The target is the reverse transcriptase zinc-binding domain-containing protein from Helianthus annuus.

Target sequence: MLNLEIESINGMSIGFSPIRRGVPFSDCLCSRCGMGAEDPDHIFIGCLWARSIWWSILVWMRISFPVDIVNINELMVYIHKQPGSSRWKRVVYTVALATIWRLWNARNEMIFNGRFIPVSSTVDLIKEDAFLWLNNRSNIKSLSWENWGMFDISCLM

Starting binder sequence: SEEEEVEKLEKILEKRFEEVMEEKGITDENLDMSGLASILFILYKEEIEGGSPYSDKVIKKALKRIFLKAADKIMQ

The predicted pose of the binder on its target:
């Protein structure tokens, strides 16, 4: 039976909780912002909530957020053009992948469980995921959680 | 068990992932973050719209494993 999050989401008349299985996604507006379609370009970049996450993550990595970016491809092209070593870009791409996953996960928590995950919590989870991914894949022995919090990746260089 | 269901669904979704890649003309060599995000969306959308017999928790776990495997390939 549906785990009823009885609290209605004010201003959200489409894509409301609970989402019933078998209902086409194409009939839904974004559950986070109430604007734009439920499609990858909106969910991952175009949504104002998603842009708040990217802003926080990019600021932490000391990358200026380009306000005219509207999809993941444009963001990746922008990042590729930034000055930085291949190792720096590998770290940034890893963080970007973690961001994509956590944006998707947070959206699904709202849709299916009525659970709103705050921007700050989502950012923390992204940093945690990326830290683990880098340590597991890179055999990094010197990247500490403290340095990671400051985005000090000198040990990876 | 939950783990058994996740592993079973993961295998089904891995096959579907490969099919979507072929349909979109994506290879392991040109798979990027945009392509991965699109495929993740398609796989999840198909499971939910198709009335999957698996719980939301199982679906989420299986898709996470698929996402992480694909992300590993992208970062190679």

All structures and binding effects described here are computational predictions, not measurements.

The first variant carries L40R, in binder helix 2, where Leu40 rests against the target's Trp101 and Trp104. Engineered into the starting sequence, the mutation is predicted to loosen binding greatly. The model cannot place this variant reliably, perhaps because a long, charged side chain is a poor match for these aromatic rings. The parent sequence is unchanged.

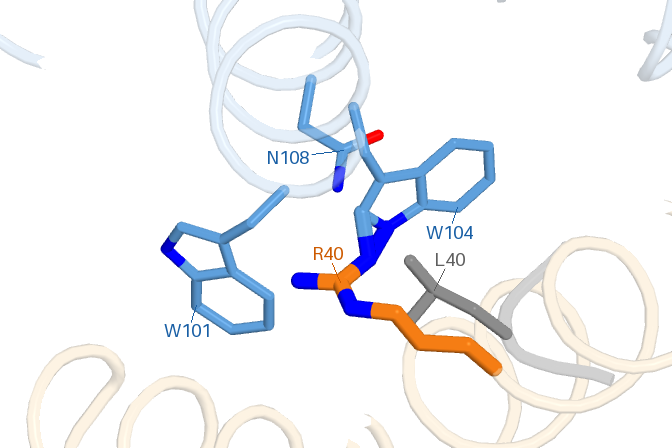
L40R with target Trp101, Trp104 and Asn108, showing the old side chain in gray, the new one in orange and target residues in blue. Only one of the repeated predictions is pictured each time, with dashes for its possible hydrogen bonds; the text goes by what most predictions agree on, which may be fewer bonds.

L63F alters a leucine in binder helix 3 that only grazes the target's Trp101. In this variant, the predicted interaction is greatly strengthened. Phe63 also only grazes Trp101, so the contacts do not explain the gain. The variant becomes the parent sequence.

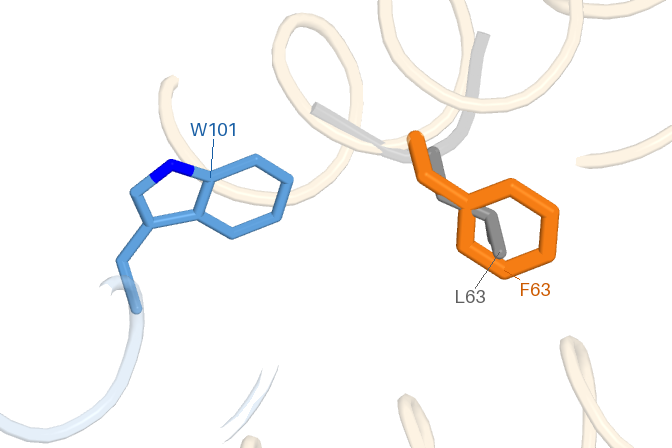
L63F beside target Trp101.

L36N and F41L come together in helix 2. Binder Leu36 brushes target Leu97, while Phe41 lies against target Glu38, Asp39, Pro40, Ile43 and Trp104. Per the model, binding falls sharply, and the pair is dropped. Asn36 finds no lasting partner, and Leu41 gives up Glu38 and Asp39 while reaching Arg107. Either the added polarity at 36 or the missing ring at 41 could be responsible.

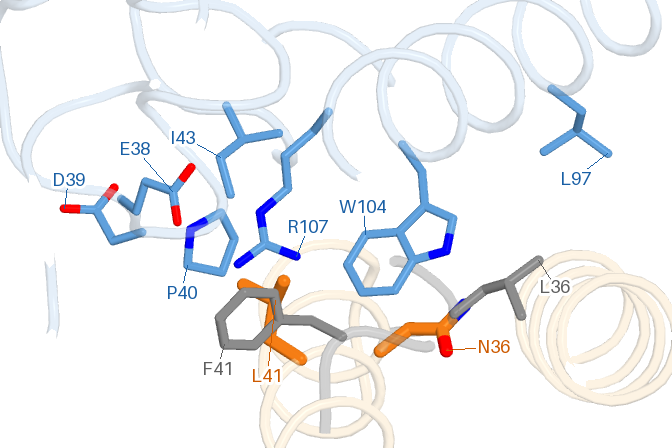
F41L and L36N with target Glu38, Asp39, Pro40, Ile43, Leu97, Trp104 and Arg107.

The next variant combines F41R, at the same phenylalanine, with D72N in helix 3, where binder Asp72 forms a salt bridge with target Arg137. Applied to the parent sequence, the pair strongly disfavors predicted binding and is discarded. Arg41 gains a salt bridge with target Asp27 but leaves Pro40 and Ile43 and approaches the like-charged Arg107. Asn72 trades its salt bridge for a hydrogen bond to target Tyr93. Both exchanges may be costly.

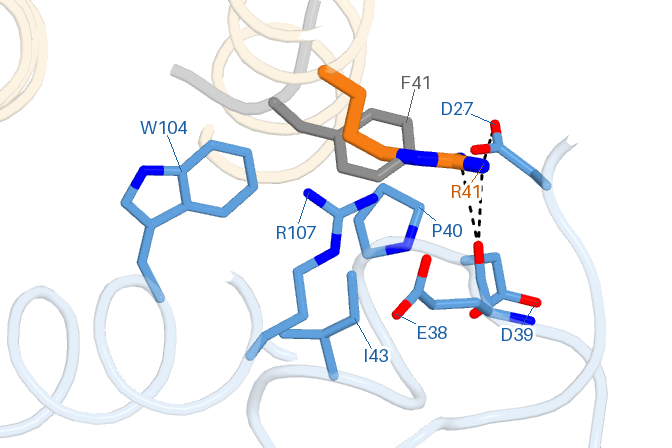
F41R with target Asp27, Glu38, Asp39, Pro40, Ile43, Trp104 and Arg107.

S replaces L in the L40S variant, at the binder leucine lying against target Trp104. If this mutation is made, binding is likely to be much poorer, so Leu40 stays. Ser40 hardly reaches the ring, and binder Phe67 loses touch with target Leu97 and Trp133. As with arginine, a polar side chain seems unable to supply the nonpolar fit of leucine.

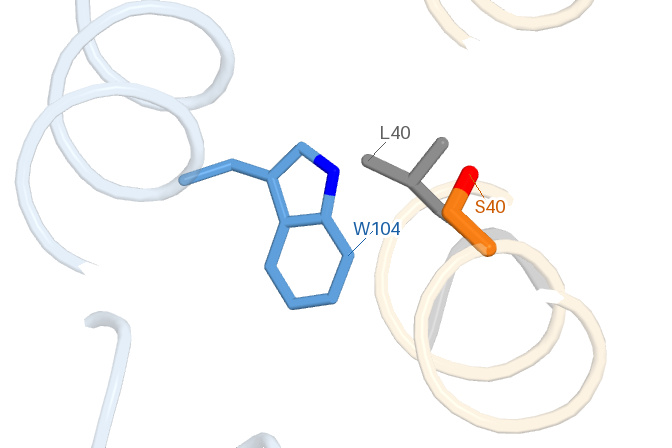
L40S beside target Trp104.

E49I and F67V involve helices 2 and 3, respectively. Binder Glu49 contacts target Pro24 and Phe25, hydrogen bonding to the latter's backbone, while Phe67 sits among target Leu97, Ile100, Trp101 and Trp133. Engineered into the parent sequence, these mutations loosen modelled binding severely and are rejected. No dependable arrangement of the complex emerges. Valine may underfill the hydrophobic site at 67, although a cost from E49I cannot be excluded.

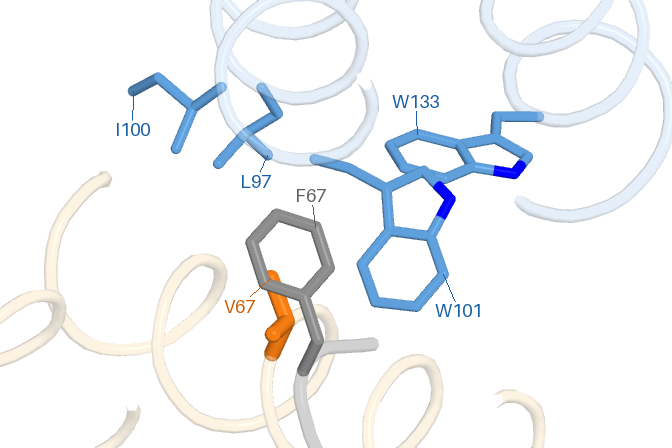
F67V with target Leu97, Ile100, Trp101 and Trp133.

K64L changes a helix 3 lysine that lies against target Trp101, near the positive charge of Arg102. In this variant, the computed interaction is strengthened. Leu64 touches both Trp101 and Trp133, and the binder shifts, with its Asp32 and Met33 hydrogen bonding to target Asn73 as Met33 leaves Tyr93, Ala96 and Leu97. Relieving charge repulsion and covering more aromatic surface probably both help. This variant is now the parent sequence.

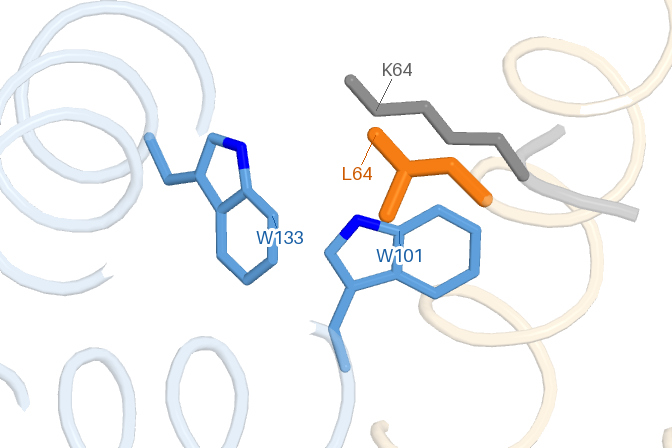
K64L with target Trp101 and Trp133.

F41Y adds a hydroxyl to binder Phe41, which now contacts target Ile43, Phe44, Trp104 and Arg107. Per the model, binding moves downward, and phenylalanine is retained. Tyr41 makes only glancing contact with Trp104. The hydroxyl may be hard to accommodate in this largely nonpolar site.

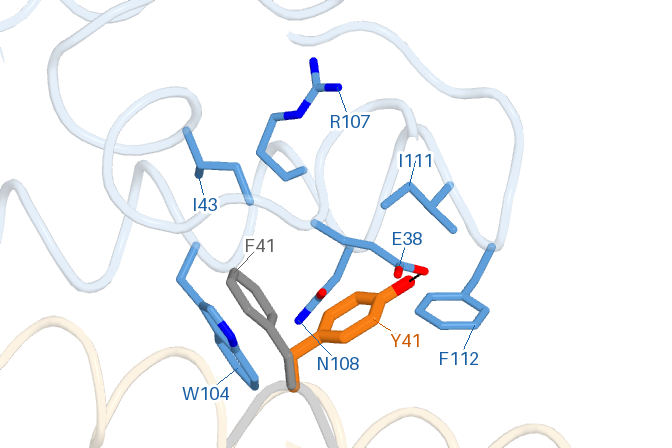
F41Y with target Glu38, Ile43, Trp104, Arg107, Asn108, Ile111 and Phe112.

K60Y and M75E both fall in helix 3. Binder Lys60 forms a salt bridge with target Glu109, and Met75 leans on target His80 and Tyr93. Applied to the parent sequence, the pair is predicted to disfavor binding heavily and is set aside. The binder's placement becomes uncertain. Removing a complementary charge or putting a carboxylate against aromatic rings could each explain the loss.

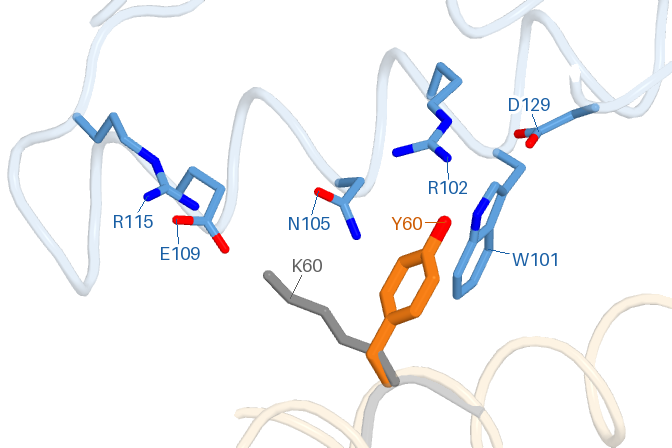
K60Y, with the variant laid onto the earlier design's pose, near target Trp101, Arg102, Asn105, Glu109, Arg115 and Asp129.

F41W enlarges the binder ring that meets target Ile43, Phe44, Trp104 and Arg107. If it is made, binding is likely to be comparable, and the parent sequence stands. The binder shifts, and Trp41 keeps only Arg107. Since tryptophan sheds contacts without an evident penalty, lost contacts alone do not explain the tyrosine result.

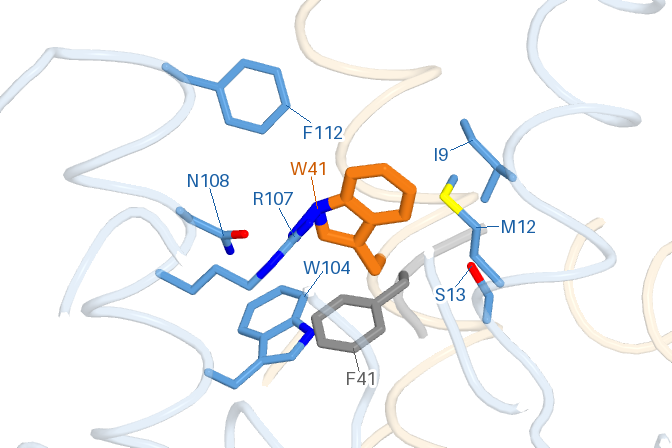
F41W with target Ile9, Met12, Ser13, Trp104, Arg107, Asn108 and Phe112.

Y44N is paired with L64I. Binder Tyr44, in helix 2, lies against target Trp104, Asn108 and Phe112, while Leu64 spans Trp101 and Trp133. Engineered into the parent sequence, the mutations roughly preserve predicted binding and are not adopted. The binder repositions, Asn44 hydrogen bonds to Trp104 and Asn108, and Ile64 touches only Trp101. The new polar bonds may offset the reduced packing.

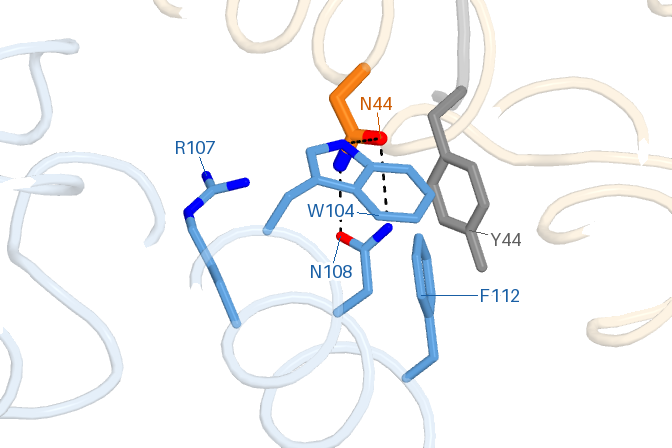
Y44N with target Trp104, Arg107, Asn108 and Phe112.

M33I accompanies F41Y in the next variant. Binder Met33, in helix 2, touches target Ile100 and makes a backbone hydrogen bond to Asn73, while Phe41 occupies its site by Ile43, Phe44, Trp104 and Arg107. The modelled interaction is weakened, and neither mutation is kept. In a shifted complex, Ile33 retains Ile100 but loses the hydrogen bond, and Tyr41 meets Arg107 and Phe112. F41Y is unfavorable by itself, so isoleucine need not be at fault.

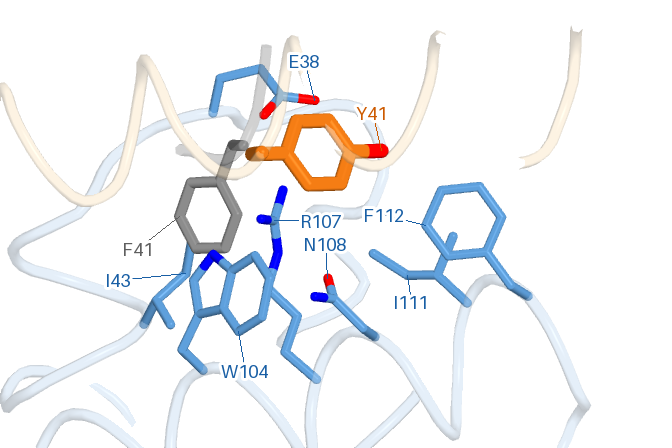
F41Y with target Glu38, Ile43, Trp104, Arg107, Asn108, Ile111 and Phe112.

I48R comes with F63L, which restores the starting residue at 63. Binder Ile48, in helix 2, rests on target Phe112, and Phe63 now contacts Trp101 and Trp104. Per the model, binding moves upward, and the variant becomes the parent sequence. Arg48 keeps Phe112 and adds a hydrogen bond to target Asn113, Leu63 keeps both tryptophans, and binder Lys60 gains a hydrogen bond to target Asn105. Arginine can lie along a ring while its tip reaches a polar partner, which may help, but the effects of the two mutations cannot be separated.

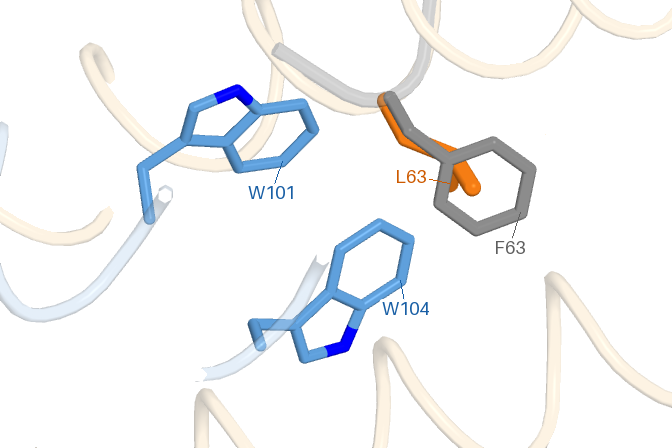
F63L with target Trp101 and Trp104.

E49K reverses the charge of binder Glu49, which now touches target Phe112. Applied to the parent sequence, it is about neutral for predicted binding and is not carried forward. The binder shifts, but Lys49 still meets Phe112, suggesting that this contact depends little on charge.

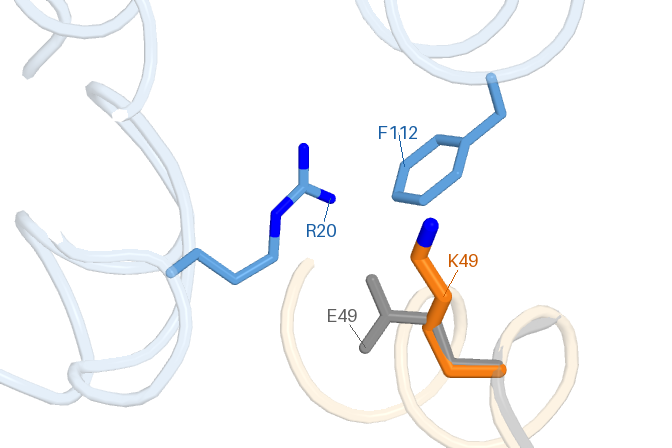
E49K, with the old binder laid onto the new pose, near target Arg20 and Phe112.

L40F is combined with L68R. Binder Leu40 lies against target Trp104, and Leu68, in helix 3, against Trp133 and Arg137. If both mutations are made, binding is likely to be far poorer, so the leucines remain. Phe40 only skims Trp101 and Trp104, while Arg68 keeps Trp133 but brings a like charge near Arg137. Poor shape fit and repulsion are both plausible causes.

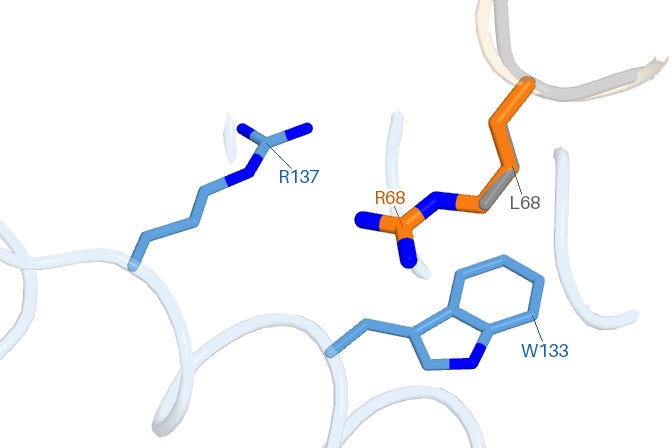
L68R, with the old binder laid onto the new pose, near target Trp133 and Arg137.

E10Q alters a glutamate in binder helix 1 with no persistent target contact. Engineered into the parent sequence, it is predicted to leave binding about the same and is not retained. Gln10 likewise has no steady partner, which probably explains the indifference.

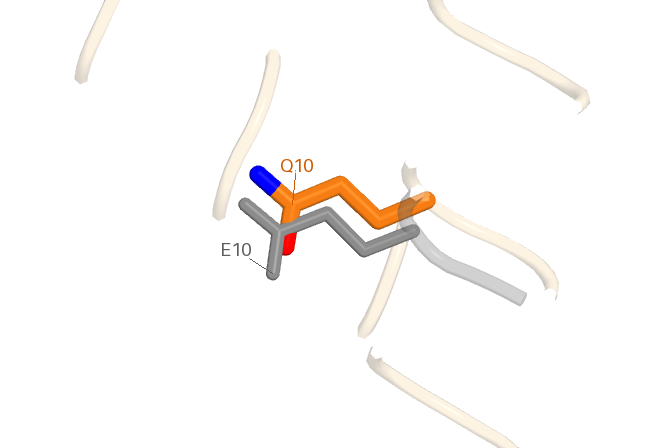
E10Q, with no target residue close enough to be drawn.

L40V and L68R change the binder leucines that meet target Trp104 and the Trp133–Arg137 pair, respectively. In this variant, the computed interaction is greatly weakened, and the parent sequence stands. Val40 still touches Trp104, but Arg68 again lies near Arg137, binder Met33 loses target Ile100, and Phe41 loses Ile43 and Phe44. Repulsion at 68 would fit both L68R variants, but each also replaces the sensitive Leu40.

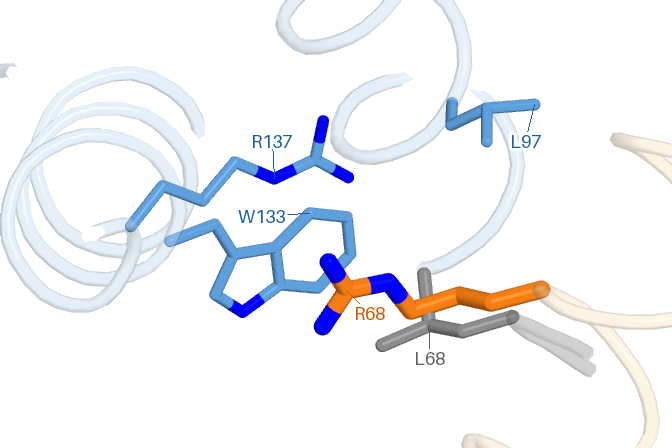
L68R with target Leu97, Trp133 and Arg137.

The best design overall carries I48R and K64L, with position 63 back at leucine. It is predicted to bind far better than the starting binder, and its interface is modelled with confidence.

Final binder sequence: SEEEEVEKLEKILEKRFEEVMEEKGITDENLDMSGLASILFILYKEEREGGSPYSDKVIKKALLRIFLKAADKIMQ

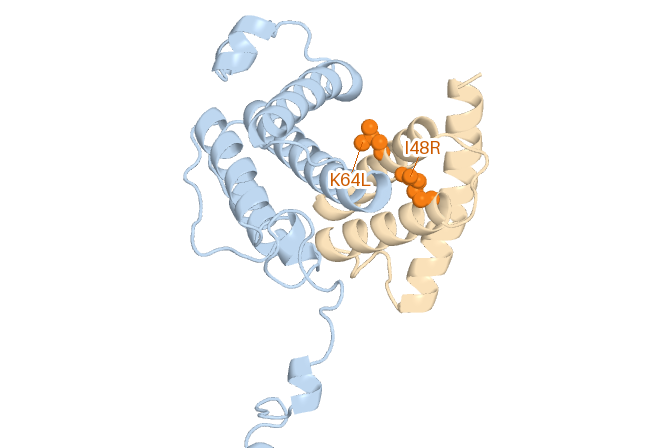
The final complex, with the target in pale blue, the binder in pale orange and side chains that differ from the start as orange spheres.

For this target, the predictions favor a hydrophobic face on binder helices 2 and 3 that covers target Leu97, Ile100, Trp101, Trp104 and Trp133. Leucine is favored at binder position 40 and, over lysine, at 64. Position 41 suits phenylalanine and tolerates tryptophan, while 63 accommodates leucine or phenylalanine, depending on context. Phe67, Leu68 and Met75 also appear worth keeping, although they are changed only alongside other residues.

Around this core, the models favor complementary polar groups: binder Arg48 with target Asn113, Lys60 with Asn105 and Glu109, Asp72 with Tyr93 and Arg137, and Asp32 with Asn73. Positions 10 and 49 tolerate the single mutations tried. The predictions argue against polar or charged residues at 40, tyrosine at 41 and, more tentatively, positive charges close to the target's Arg102, Arg107 or Arg137.